# Matching a minibinder to a TonB domain

This site poses a problem of mixed chemistry. Leucines and aromatic rings lie beside lysines, arginines and glutamates, so a binder must cover greasy surface while accommodating the charges around it. The target is a TonB C-terminal domain-containing protein from Hymenobacter, possibly just one domain of it, and the binder has 92 residues. All structures and binding effects here come from computation, not laboratory tests.

Target sequence: MPYYLACCLSLLPFTVVAQRGTSAKATGQKPVVYAWVQHMPTYPKGGKRGALLYLAQHVRLPEEVKTGRVDGLVFVEFVVSEKGQVQAPRVQKGLSPATNAEALRVIQSLPNWLPGREKEVPVAVSMTLPVTFSREPYKLPKNVEDLSGIPEQ

Starting binder: MDERDERRERALLLFLDLYEELKRRFFEENGKPREVPPPDYGDEDASPFYSFLELLLDRFEAFLRSGRDESSYPDFRAEFRREFDRFRRERQ

Folding the sequences together gives this model.
Amino acid sequence: MPYYLACCLSLLPFTVVAQRGTSAKATGQKPVVYAWVQHMPTYPKGGKRGALLYLAQHVRLPEEVKTGRVDGLVFVEFVVSEKGQVQAPRVQKGLSPATNAEALRVIQSLPNWLPGREKEVPVAVSMTLPVTFSREPYKLPKNVEDLSGIPEQ
Amino acid sequence: MDERDERRERALLLFLDLYEELKRRFFEENGKPREVPPPDYGDEDASPFYSFLELLLDRFEAFLRSGRDESSYPDFRAEFRREFDRFRRERQ
């Protein structure tokens, strides 16, 4: 029997069915964090592309990256709360200690998002974004208005 | 922005769409989506899903290093959907 199919046919968390039964709680208990919802969180300044540009603009490259010793992506999982706040960032797939630490910092520095919605109710949603570490950094458009030139799907 | 940067950006955006699609398919097949497992990955019940996600992340990083662009994305996506389907069958 599949582990999560037996335990999660309704609403249960991946970490074991021991989380909660069915509700995000009318009583103020810990809210459910969704992995996927009908309307995913949206970064207000250009969606996913705007978020990637923010990260590129604000990332601080460690010396090991500037010298070319380290190059790659750090994937950070974080929560966008029901109020749009970025919370609980963690390295989902890392690169080096210095790049991992910087990826966490820059993700935590993101401004508020538009929260995800399930049946029109704002809910907390898990997101993953890459932070790029390269000595040839992603070159930004000359201005933010150039974001309109690329599909935001 | 030069052409290489535009290709990388488009590849990242396409990958994020694929990543979210595969998360959605995994959770929808188990009913309504619920809580994400804790970050320590110590839960053996969550381990197979997170192992597959790490495979996806590794393969995407390799795709970027290969210098391929968005014209190769349909092939990349098809390869990963086949791997996802195999991953699911092996768990049954």

Each mutant is built on, and compared with, the best design so far, called the template. Changes are always in the binder.

## 1. Leu12Met and Val36Gly

Leu12, in the first helix, rests on target Pro130. Loop residue Val36 touches target Ala35 and forms a backbone hydrogen bond with target Val33. Is this mutant a gain or a loss for binding?

Result: Neither; the prediction is a wash. The binder shifts, and Met12 also reaches target Leu73. Gly36 loses the packing but keeps the backbone bond, which needs no side chain.

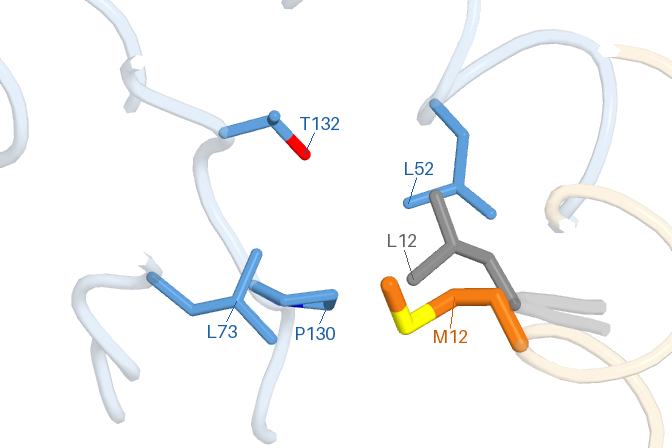
Leu12Met near target Leu73 and Pro130, with the old side chain gray, the new one orange and target residues blue. Throughout, dashed lines are the polar contacts of just the one model drawn; a bond that most other predictions lack is treated as absent in the text.

## 2. Pro33Ser and Glu35Pro

In the loop, Pro33 has no lasting contact, and Glu35 grazes target Val32 and Val33. Is binding diminished?

Result: No, predicted binding is about the same. The pose moves and Ser33 meets target Tyr34, while Pro35 stays marginal.

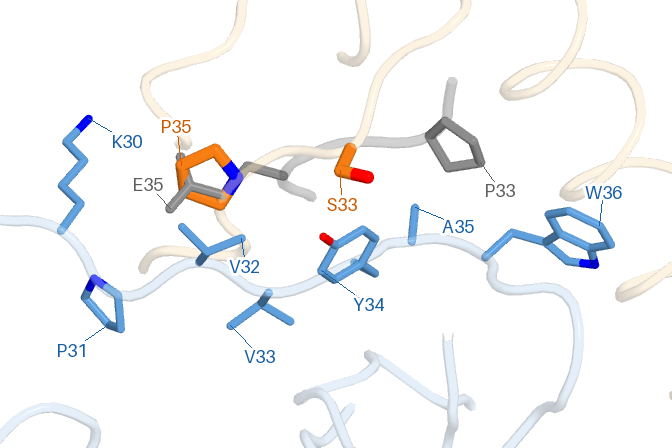
Pro33Ser and Glu35Pro beside target Val32, Val33 and Tyr34.

## 3. Glu9Arg and Leu13Ile

In the first helix, Glu9 forms a salt bridge with target Arg49 and a hydrogen bond with target Tyr138. Leu13 lies against target Lys48, Arg49 and Leu52. Could these changes weaken the interaction?

Result: Unlikely; it is predicted to stay similar. In a shifted pose, Arg9 loses both bonds and Ile13 retains only target Arg49. The original salt bridge seems dispensable.

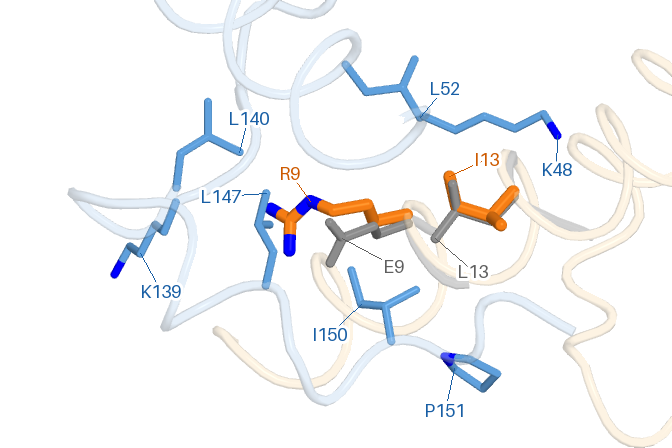
Glu9Arg and Leu13Ile with target Lys48, Leu52 and Lys139.

## 4. Phe27Leu and Phe49Trp

Phe27, late in the first helix, touches target Ala35. Phe49, in the second helix, has no stable partner on the target. Does this mutant raise, lower or preserve binding?

Result: It preserves computed binding. The binder repositions, with Leu27 against target Trp36 and binder Arg34 reaching target Glu118. Trp49 remains unengaged.

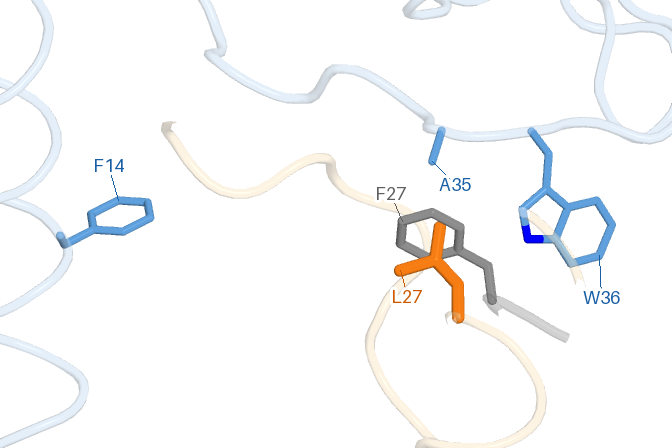
Phe27Leu near target Ala35 and Trp36.

## 5. Asp17Leu and Glu35Ala

Asp17, in the first helix, forms a salt bridge with target Lys48, while Glu35 skims target Val32 and Val33. Would you call this mutant a gain or a loss?

Result: Neither, by prediction. Ala35 loses touch, and the pose shifts at the cost of polar contacts elsewhere. Leu17 still leans on target Lys48, perhaps because lysine's hydrocarbon stem accepts a greasy neighbor.

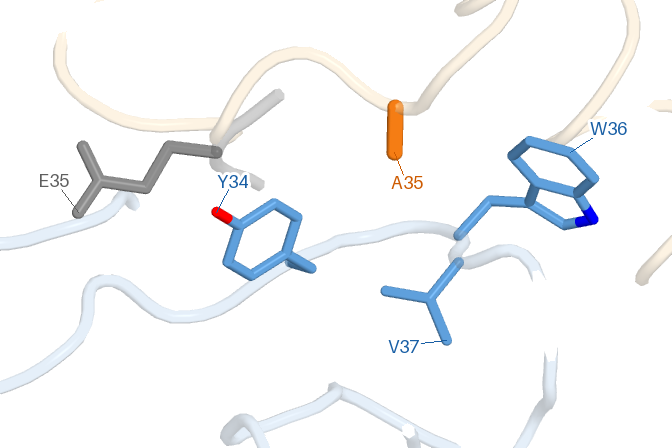
Glu35Ala near target Tyr34 and Trp36, with the old binder overlaid on the new pose.

## 6. Phe49His and Leu53Asn

In the binder's second helix, Phe49 makes no regular contact and Leu53 only brushes target Gln92. Is binding diminished?

Result: Yes, predicted binding falls. Asn53 settles against target Gln92 and His49 stays unengaged, but the binder moves. Its Phe60 and Glu61 lose target Leu73, and its Leu16 loses target Pro130. Making both positions polar may disturb the packing that positions the helices.

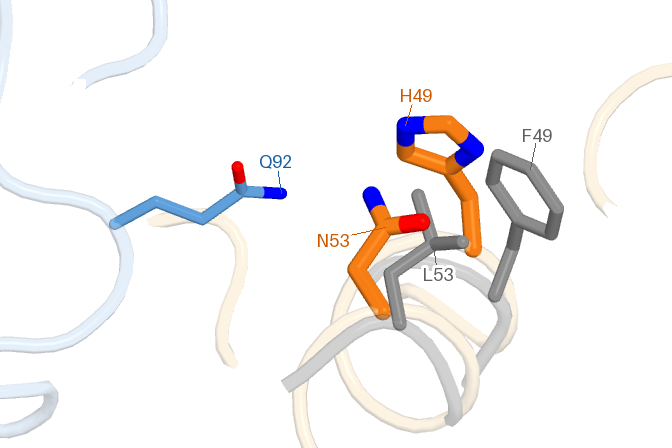
Phe49His and Leu53Asn with target Gln92, the old binder overlaid on the new pose.

## 7. Glu9Leu and Leu57Ile

Glu9 bonds with target Arg49 and Tyr138. Leu57, in the second helix, covers target Phe75, Gln92 and Lys93. Could this pair weaken the interaction?

Result: Unlikely; it is predicted to strengthen it, and this mutant becomes the template. In a new pose, Leu9 nestles against target Arg49, Leu52 and Leu53, while binder Glu6 takes over the salt bridge. Ile57 keeps target Phe75 and Lys93. Covering the leucines while still pairing the arginine may help, though neither change is tested alone.

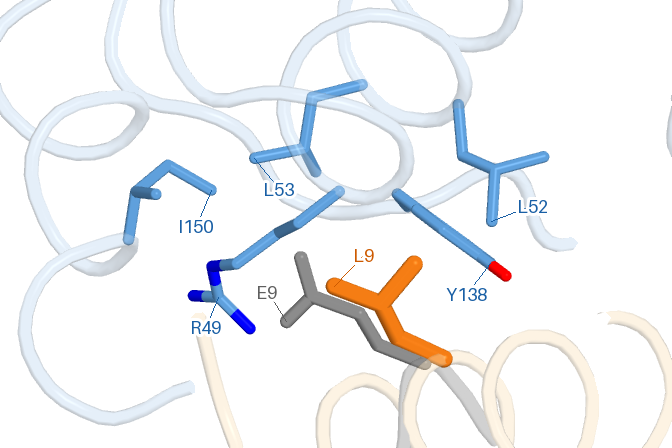
Glu9Leu among target Arg49, Leu52, Leu53 and Tyr138.

## 8. Pro33Asn and Tyr41Ile

In this template's loop, Pro33 touches target Trp36, and Tyr41 grazes target Glu77 and Arg90. Is binding raised, lowered or preserved?

Result: Preserved, in the model. Neither new residue holds a contact, suggesting that the old ones contribute little here.

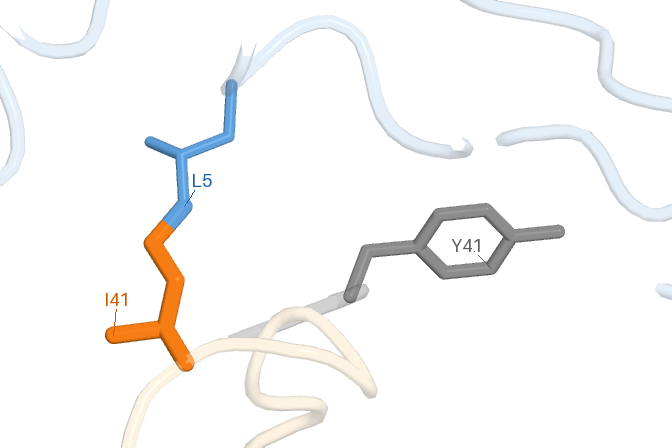
Tyr41Ile with target Leu5, the old binder overlaid on the new pose.

## 9. Pro33Lys and Glu35Pro

Pro33 rests on target Trp36, and Glu35 lightly touches target Tyr34. Is this pair a gain or a loss?

Result: A computed wash. Lys33 only skims target Tyr34, and Pro35 has no partner. These loop positions appear tolerant of very different side chains.

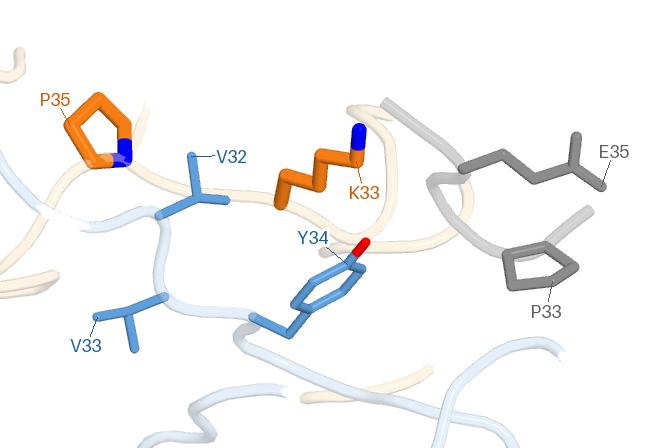
Pro33Lys and Glu35Pro near target Val32, Val33 and Tyr34, with the old binder overlaid on the new pose.

## 10. Ile57Tyr and Phe60Ile

On the second helix, Ile57 contacts target Phe75 and Lys93, and Phe60 contacts target Leu73. Is binding diminished?

Result: No, it is predicted to hold. Tyr57 adds a hydrogen bond to target Gln92, Ile60 moves to target Phe75, and binder Leu64 takes over target Leu73. The same greasy patch stays covered, which may explain the tie.

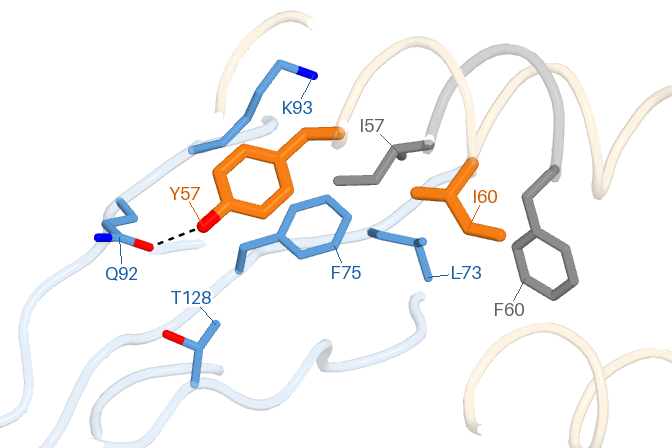
Ile57Tyr and Phe60Ile against target Leu73, Phe75, Gln92 and Lys93.

## 11. Leu13Ile and Glu35Arg

Leu13 spans target Lys48, Arg49 and Leu52, while Glu35 brushes target Tyr34. Could this mutant weaken the interaction?

Result: Unlikely; modelled binding stays similar. Ile13 again keeps only target Arg49, and Arg35 finds target Val32. Position 13 seems to tolerate a shorter reach.

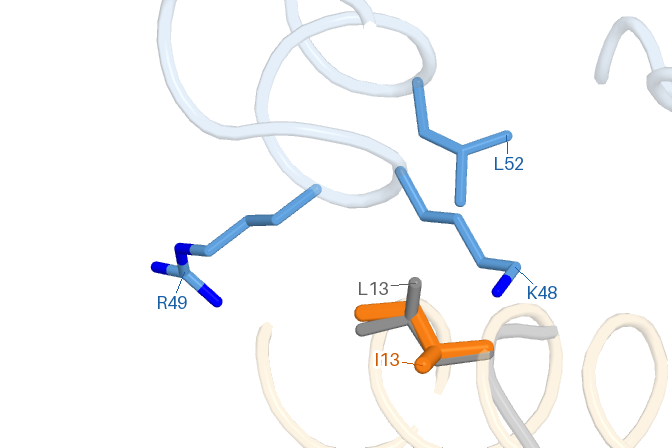
Leu13Ile beside target Lys48, Arg49 and Leu52.

## 12. Arg4Lys and Pro37Gln

Arg4, early in the first helix, pairs with target Glu136. Loop residue Pro37 has no lasting contact. Do these changes raise, lower or preserve binding?

Result: They preserve predicted binding. Lys4 keeps the salt bridge, as its positive charge allows, and Gln37 stays unengaged.

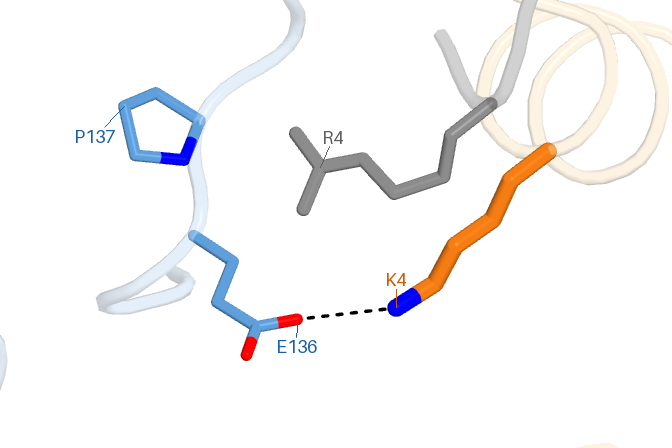
Arg4Lys near target Glu136 and Pro137.

## 13. Met1Leu

At the binder's tip, Met1 touches target Leu53 and Leu140. Is leucine a gain or a loss?

Result: Seemingly neither, as computed. Leu1 keeps only target Leu140, so the tip's contact with target Leu53 looks optional.

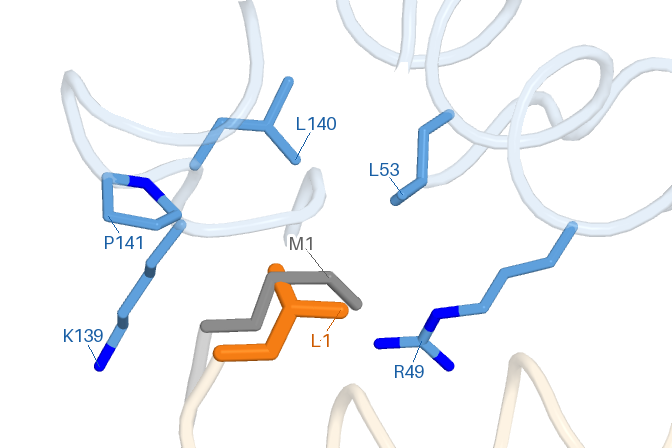
Met1Leu near target Leu53 and Leu140, with the old binder overlaid on the new pose.

## 14. Asp40Gly

Loop residue Asp40 has no steady partner on the target. Does removing its side chain diminish binding?

Result: No, the prediction is essentially unchanged. Gly40 just grazes target Arg90, and the aspartate apparently adds little.

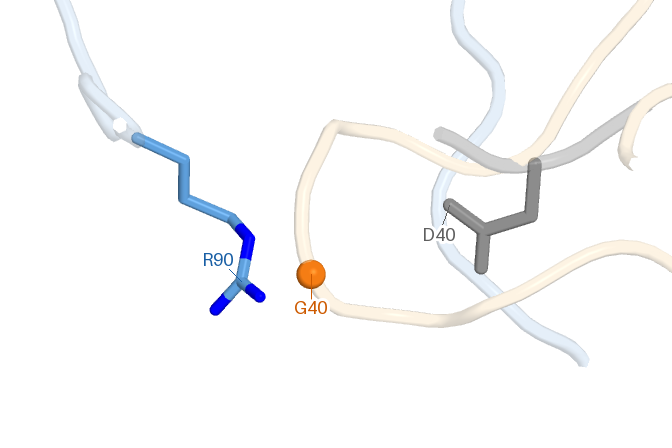
Asp40Gly near target Arg90, with the old binder overlaid on the new pose.

## 15. Glu20Leu

Glu20, in the first helix, forms a salt bridge with target Lys48. Could leucine weaken the interaction?

Result: Unlikely; predicted binding strengthens, and this mutant becomes the template. Leu20 lies against target Trp36, and binder Leu16 gains target Leu129. Covering the tryptophan's ring is probably worth more than an exposed ion pair, for which water competes.

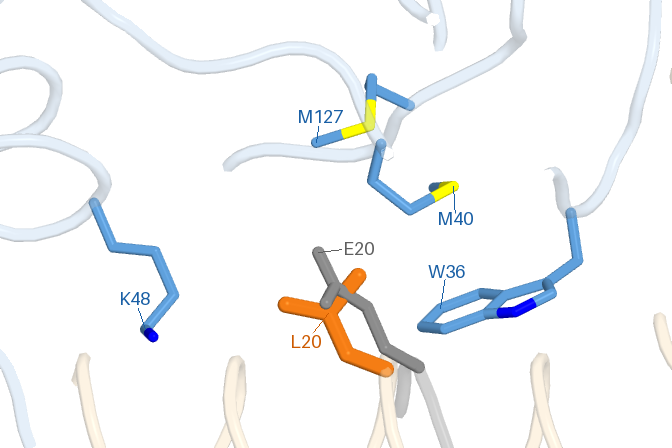
Glu20Leu among target Trp36, Met40, Lys48 and Met127.

## 16. Lys23Gln and Arg34His

Lys23, in the first helix, hydrogen-bonds to the backbone of target Ala35 and to both backbone and side chain of target Ser126. Loop residue Arg34 skims target Tyr34, Ala35 and Trp36. Is binding raised, lowered or preserved?

Result: Lowered, by prediction. His34 meets target Tyr34, but Gln23 keeps only the bond to target Ala35. The pose shifts, pulling binder Leu20 off target Trp36. Lysine's long, charged side chain may be needed to bridge these partners, though His34 could share the blame.

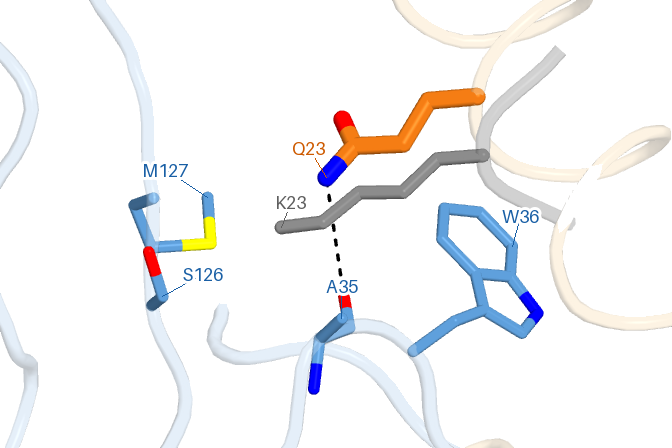
Lys23Gln with target Ala35, Trp36 and Ser126.

## 17. Leu9Arg and Tyr50Asn

Leu9 covers target Arg49, Leu52 and Leu53. Tyr50, in the second helix, hydrogen-bonds to target Glu77. Is this mutant a gain or a loss?

Result: Neither, in the model. Asn50 loses its bond, while in a shifted pose Arg9 hydrogen-bonds to target Tyr138 and binder Arg34 gains a backbone bond to target Ala35. These contacts may compensate, and the tie cautions against crediting Leu9 alone for mutant 7.

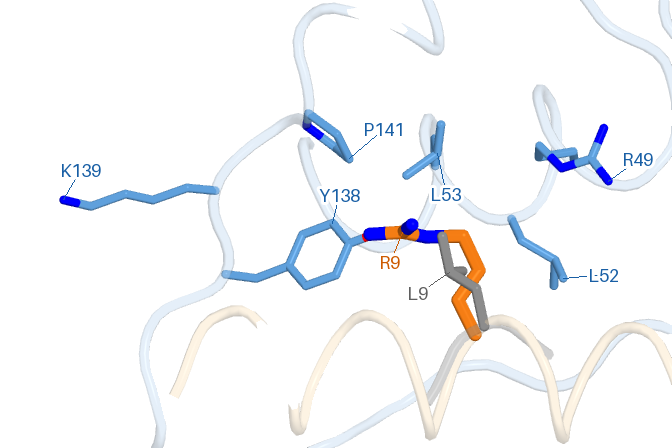
Leu9Arg among target Arg49, Leu52, Leu53 and Tyr138.

## 18. Phe27Val and Asn30Met

Near the end of the first helix, Phe27 touches target Ala35, and Asn30 has no regular contact. Is binding diminished?

Result: No; predicted binding is enhanced, and this mutant becomes the template. Val27 meets target Trp36, while Met30 stays unengaged. Binder Arg34 gains target Ala35 and Glu118, and binder Tyr41 hydrogen-bonds to target Arg90. The loop may settle better, but Leu27 also reached the tryptophan without benefit in mutant 4, so contacts alone leave the cause unresolved.

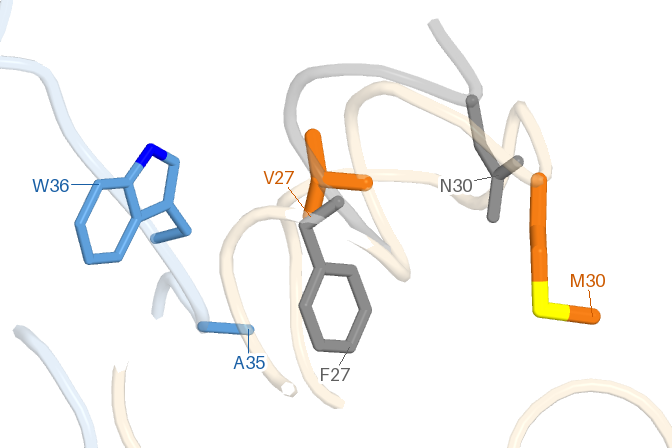
Phe27Val and Asn30Met near target Ala35 and Trp36.

## What this target wants

The best design carries Glu9Leu, Glu20Leu, Phe27Val, Asn30Met and Leu57Ile. It is predicted to bind far better than the start, with a confidently modelled interface.

Final binder: MDERDERRLRALLLFLDLYLELKRRFVEEMGKPREVPPPDYGDEDASPFYSFLELLIDRFEAFLRSGRDESSYPDFRAEFRREFDRFRRERQ

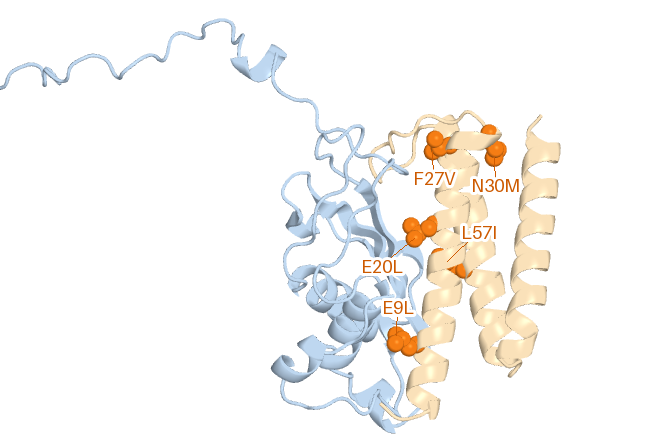
The final complex, with the target pale blue, the binder pale orange and side chains that differ from the start as orange spheres.

The predictions favor a greasy face on the binder's first helix. Positions 9, 12, 13, 15 and 16 cover target Leu52, Leu53, Leu73, Phe75 and Pro130, although position 9 also tolerates arginine in combination. Target Trp36 suits aliphatic neighbors at 20 and 27, with Leu20 the only improvement isolated as a single change. On the second helix, hydrophobic or aromatic residues at 57 and 60 cover target Phe75 and Leu73.

Polar contacts frame this surface in the model. Binder Lys23 bridges target Ala35 and Ser126, binder Tyr19 bonds to target Thr128, and the loop backbone at 34 and 36 pairs with the target's. A positive residue at 4 meets target Glu136, while acids at 6, 17, 58 and 61 meet target Arg49, Lys48 and Lys93. Binder positions 33, 35, 37 and 40 look permissive.

The predictions argue against making binder positions 49 and 53 polar together, replacing Lys23 and Arg34 with glutamine and histidine, or keeping a salt bridge at 20 where leucine can cover the target's tryptophan.